Engineer: The target is subunit 31 of Mediator, a eukaryotic coactivator of RNA polymerase II transcription. The site is a mostly helical surface, and the binder is a nanobody.

Target: MDTLPTDDIRFQIELEFIQCLASPSYLNHLAINKYFDDPAFLNYLKYLKYWKKPEYARYVNYPHALTFLDLLDDEKFRQMIAHDTFRDMVHQQQGLHWMHYLNNRTKAKMAAAESE

Starting binder: QVQLVESGGGLVQAGGSLRLSCAASGRTFGILAMGWFRQAQGKEREFVATILWFTGGTYYTNSVKGRFTISRDDATNTVYLQMNSLKPEDTAIYYCAAYGPPFDSGPGRFVIKRYWGQGTQVTVSS

Backbone model:
Amino acid sequence: MDTLPTDDIRFQIELEFIQCLASPSYLNHLAINKYFDDPAFLNYLKYLKYWKKPEYARYVNYPHALTFLDLLDDEKFRQMIAHDTFRDMVHQQQGLHWMHYLNNRTKAKMAAAESE
Amino acid sequence: QVQLVESGGGLVQAGGSLRLSCAASGRTFGILAMGWFRQAQGKEREFVATILWFTGGTYYTNSVKGRFTISRDDATNTVYLQMNSLKPEDTAIYYCAAYGPPFDSGPGRFVIKRYWGQGTQVTVSS
């Protein structure tokens, strides 16, 4: 009974999952529930990097989801997103350049950038 | 894990309507999609409809387009299938399905898991 989705549904469901990665709340959920402790899940994230190819990336409505997919390679990012304060900082700064978060110089002084 | 409970099946005349519902319980955070499959006697289980949970996109098999409508209630993690203009060929066991992580630890790769309900019989008389 646990068959994989058909190709026409599988594409849409994987795209849905990719776009969930744009949500700091969803990333926090994955961390808290120990998904990042599962090597099979980390291999799945590697598999999903095919969405970075131009022929797939054009369907992604939230391009920063692909940036977060890359950040999930970093063990420190995976550990930090488990914390509510870091999750909230990510949420407030989604329009900023996330690639530099590891410097952590602005973490405690995070500006009150308002999301919509 | 996720538990799926279907309701709303039954006997109906051709041309009539039924509304199926399926409530998800358990670890439902992270559900990516829910939908319906059906299995007529002697046939393989076939896709009917799916709704994506966050974006709301809907997909239907060709034979039900324009007659069936899938919808959801986020607050109750419930999916509905409104079936109008029913035909005898729609007679089947209708199964609720949900898709989400967690993923099976299959050989060499983790994949999105599909969860099934028990099924509900829909019978359309001529």

Analyst: The structures and binding effects are all predictions, so they may be mistaken. Numbering is sequential along each chain, and every mutation is in the binder.

Engineer: What does S105P in CDR3 do?

Analyst: Predicted binding is about the same, so the starting design stays. Serine and proline both just graze target A40.

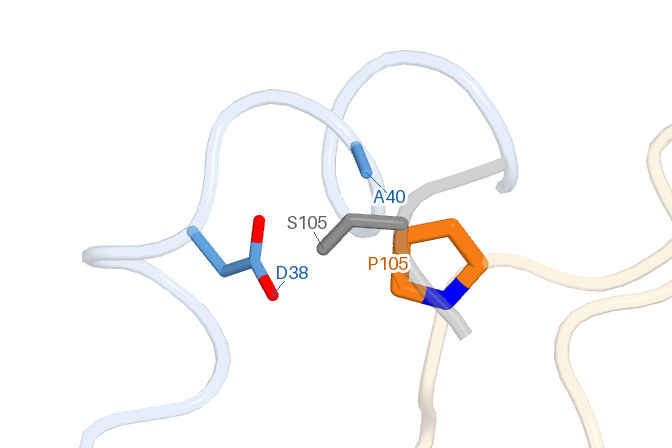
S105P near target D38 and A40, with the old side chain gray, the new one orange and target residues blue. In every panel, a dashed line is a polar contact in that particular model; only those that persist from model to model count as bonds in the text.

Engineer: And F29Y in CDR1?

Analyst: It comes out behind in the prediction. Phenylalanine rests against target Y26 and H29, while tyrosine keeps only H29, and binder T55 stops packing against target E16. The added hydroxyl may fit poorly here.

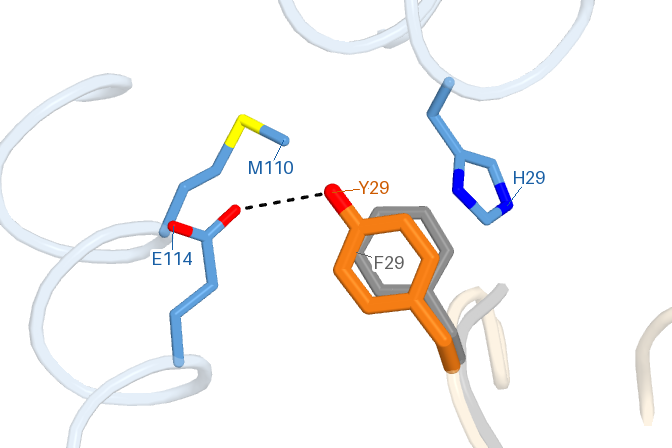
F29Y with target H29, M110 and E114, the old binder laid onto the new pose.

Engineer: What about Y99M in CDR3?

Analyst: That is a poorer predicted binder. Tyrosine lies against target I13, but the methionine variant cannot be placed reliably. A flexible chain may cover I13 less well than a ring.

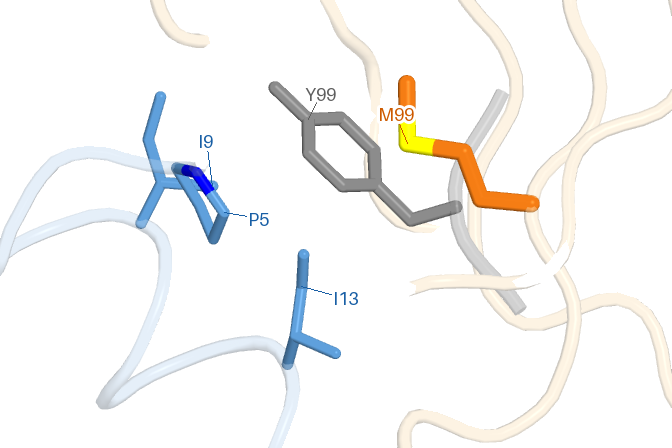
Y99M near target P5, I9 and I13.

Engineer: How does T50L+P102V fare, in CDR2 and CDR3?

Analyst: The modelled interface improves, making this the best design so far. Threonine brushes target I9, and leucine also reaches I13, plausibly suiting those nonpolar side chains. Binder position 102 trades a faint contact with target Y35 for one with D38. Neither mutation can be credited alone.

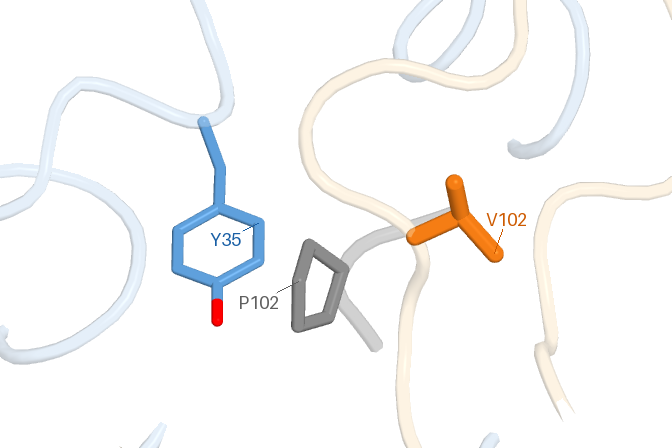
P102V beside target Y35.

Engineer: Building on that, L52Y+G57R in CDR2?

Analyst: The pair is computed to be strongly unfavorable. Binder L52 lies against target E16, while G57 has no lasting contact. The variant has no dependable placement, and either larger side chain could be responsible.

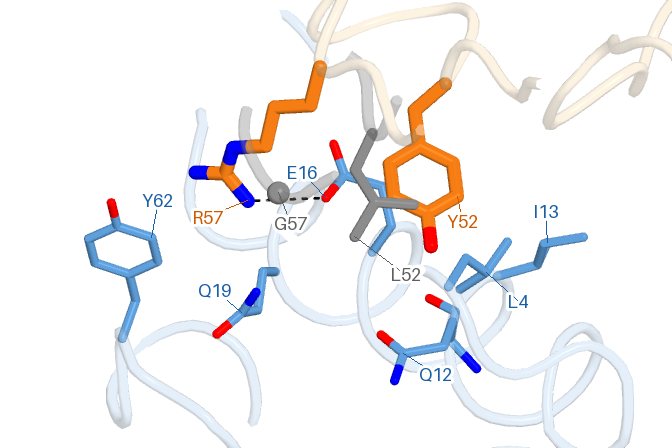
L52Y+G57R near target Q12, I13, E16 and Q19.

Engineer: And L52Y+P101F, spanning CDR2 and CDR3?

Analyst: It falls far behind the best design so far in the prediction. Beforehand, binder L52 meets target E16 and binder P101 meets target Y35. Afterwards, the arrangement is too uncertain to describe.

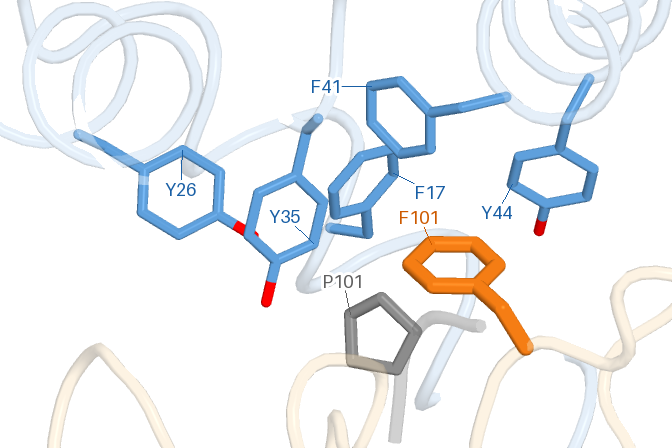
P101F among target F17, Y26, Y35, F41 and Y44.

Engineer: What about L52Y+S105P?

Analyst: This is a much poorer predicted binder, with no reliable placement. Binder S105 only skims target D38 and A40. L52Y is common to these three steps, suggesting that tyrosine is too bulky for leucine's place beside target E16.

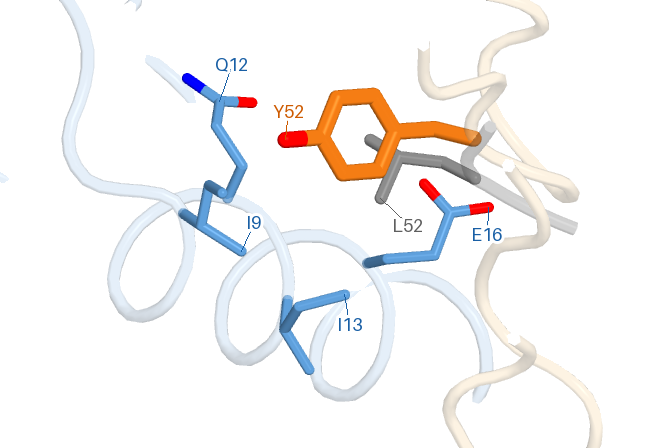
L52Y near target I9, Q12, I13 and E16.

Engineer: And P101F alone?

Analyst: It comes out level in the prediction and is not kept. The ring exchanges proline's contact with target Y35 for F17 and Y44, while binder F29 gains target L30 and Y35. That tolerance further implicates L52Y in the earlier pairing.

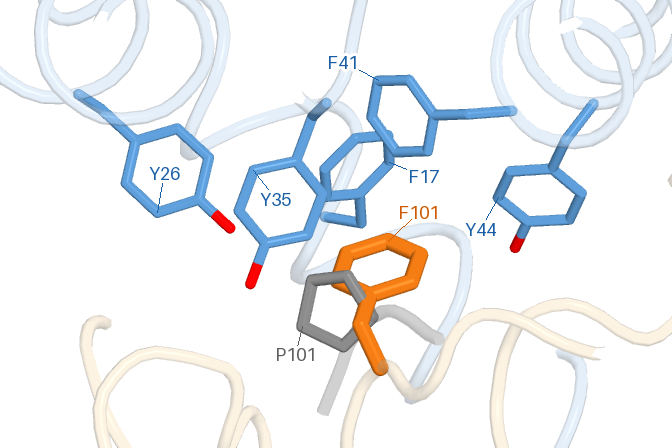
P101F with target F17, Y26, Y35, F41 and Y44.

Engineer: What happens with F54P+F103P, in CDR2 and CDR3?

Analyst: It is predicted to destabilize the complex greatly, leaving no trustworthy placement. Binder F54 covers target E16, Q19, C20 and Y62, and its backbone hydrogen-bonds to E16. Binder F103 leans on target Y35. Proline has neither an aromatic ring nor a backbone NH, so both packing and bonding may suffer.

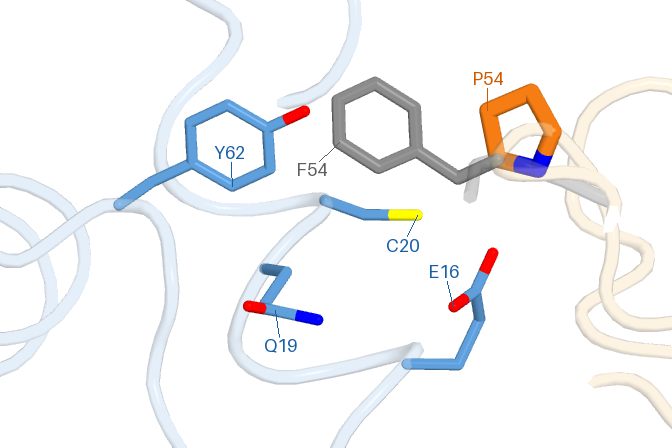
F54P laid onto the earlier design's pose, with target E16, Q19, C20 and Y62.

Engineer: How about V111W in CDR3?

Analyst: The modelled interface is about as good as before, so valine stays. Tryptophan adds target D38 and F41 to valine's A40 and Y44, but binder F110 loses target Y44, perhaps cancelling the gain.

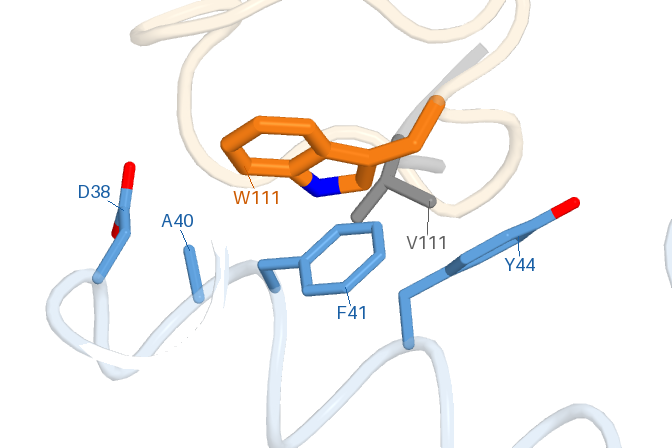
V111W near target D38, A40, F41 and Y44.

Engineer: And V102L+I112A, both in CDR3?

Analyst: This is a better predicted binder and becomes the best design so far. Where valine grazes target D38, leucine settles against N33 and Y35. Alanine gives up isoleucine's packing against target I13 and Y44, merely brushing I13. The binder shifts: its F103 gains target F17 and a backbone hydrogen bond to Y35, and its F110 gains target A40, though its F54 stops packing against target E16. Enlarging one side chain while trimming another may let the loop seat better.

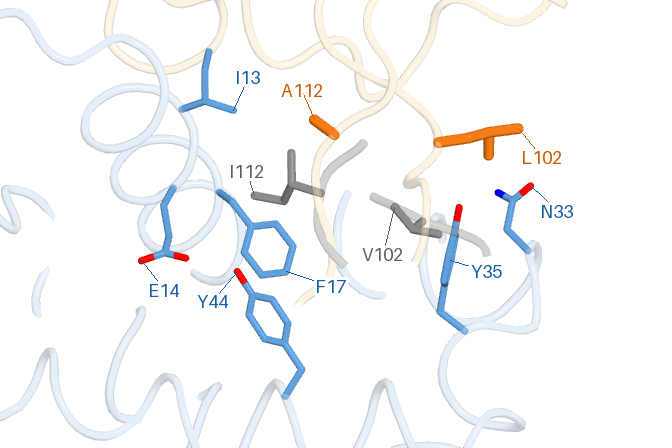
V102L+I112A with target I13, N33, Y35 and Y44.

Engineer: From there, F54N+F103L?

Analyst: The modelled interface deteriorates sharply. Asparagine keeps the backbone bond to target E16 and adds another hydrogen bond, but loses Q19, C20 and Y62. Leucine loses target F17 and Y35, only grazing D38. The binder shifts toward target P5, I9 and I13, and its W53 no longer bonds to target E16. An extra polar contact apparently cannot replace two rings.

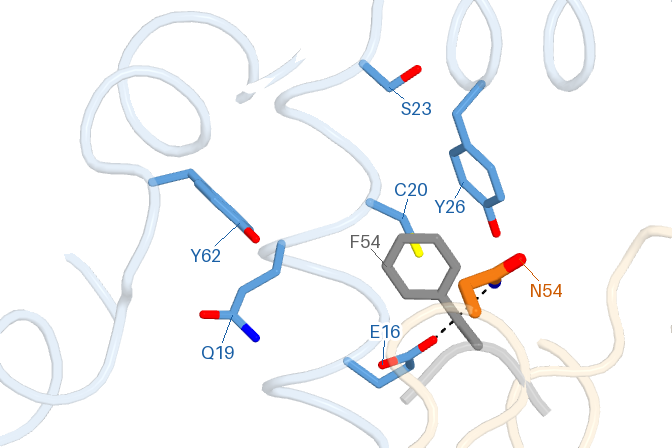
F54N near target E16, Q19, C20 and Y62.

Engineer: What about Y99I+V111L in CDR3?

Analyst: That is computed to be highly unfavorable. Tyrosine here spans target I9 and I13, whereas isoleucine holds only I13. Neither residue at binder position 111 has a lasting contact. The binder moves, and despite some new packing, its F103 loses target F17 and the bond to Y35. Removing tyrosine is the likelier cause, given Y99M.

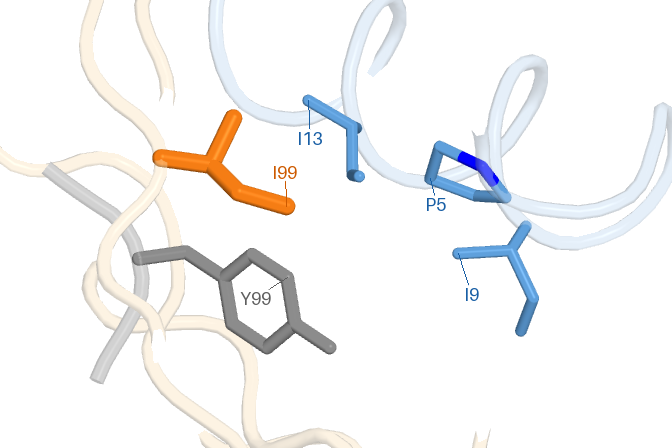
Y99I near target P5, I9 and I13.

Engineer: And S105P on the best design so far?

Analyst: It comes out ahead in the prediction and is kept. Neither residue steadily touches the target, so contacts do not explain this. Proline might stiffen a loop shape available only after the intervening mutations, which would fit its neutral result earlier.

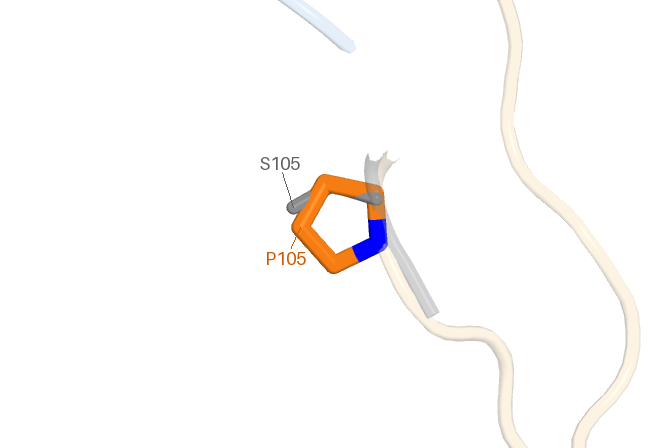
S105P, with no target residue close enough to draw.

Engineer: What does A33S+Y99R do, in CDR1 and CDR3?

Analyst: It is predicted to destabilize the complex severely and is dropped. Binder A33 skims target I13 and binder Y99 presses against it, while the variant's placement is uncertain. A hydroxyl and a charge probably suit this nonpolar spot poorly.

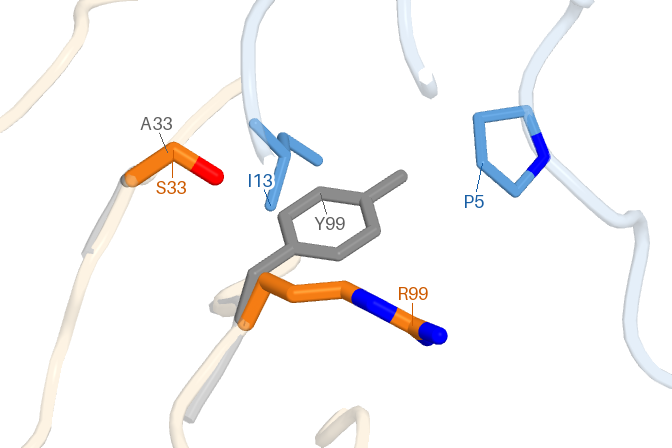
A33S+Y99R laid onto the earlier design's pose, with target P5 and I13.

Engineer: Which design is best overall?

Analyst: The one carrying T50L+P102L+S105P+I112A. It is a far better predicted binder than the start, with a confidently modelled interface.

Final binder: QVQLVESGGGLVQAGGSLRLSCAASGRTFGILAMGWFRQAQGKEREFVALILWFTGGTYYTNSVKGRFTISRDDATNTVYLQMNSLKPEDTAIYYCAAYGPLFDPGPGRFVAKRYWGQGTQVTVSS

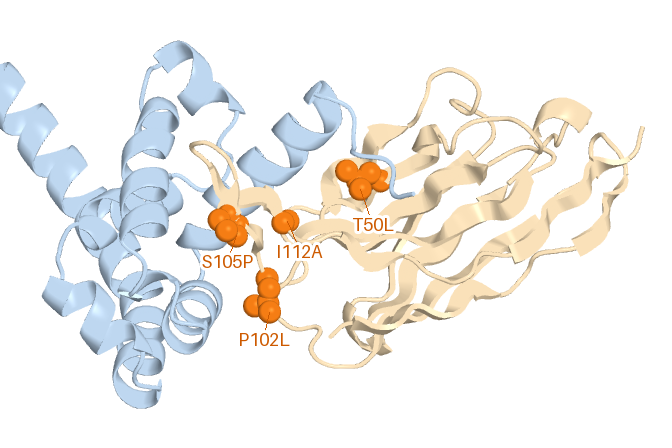
The final complex, with the target pale blue, the binder pale orange and side chains differing from the start as orange spheres.

Engineer: So what does this target want from a binder?

Analyst: The predictions favor nonpolar packing around a polar anchor, target E16, which hydrogen-bonds to the backbone of binder W53, F54 and T55. Nearby, they favor leucine at binder position 52, phenylalanine at 54 over target Q19, C20 and Y62, and phenylalanine at binder position 29 against target Y26 and H29.

In CDR3, they favor binder Y99 on target I13, binder L102 and F103 around target Y35, and binder F110 against target A40, F41 and Y44. In that setting, a small residue at binder position 112 and proline at 105 fit well.

They disfavor tyrosine at binder positions 29 and 52, replacing Y99, and removing the F54 and F103 rings together. Larger rings at 101 or 111 add contacts without improving predicted binding.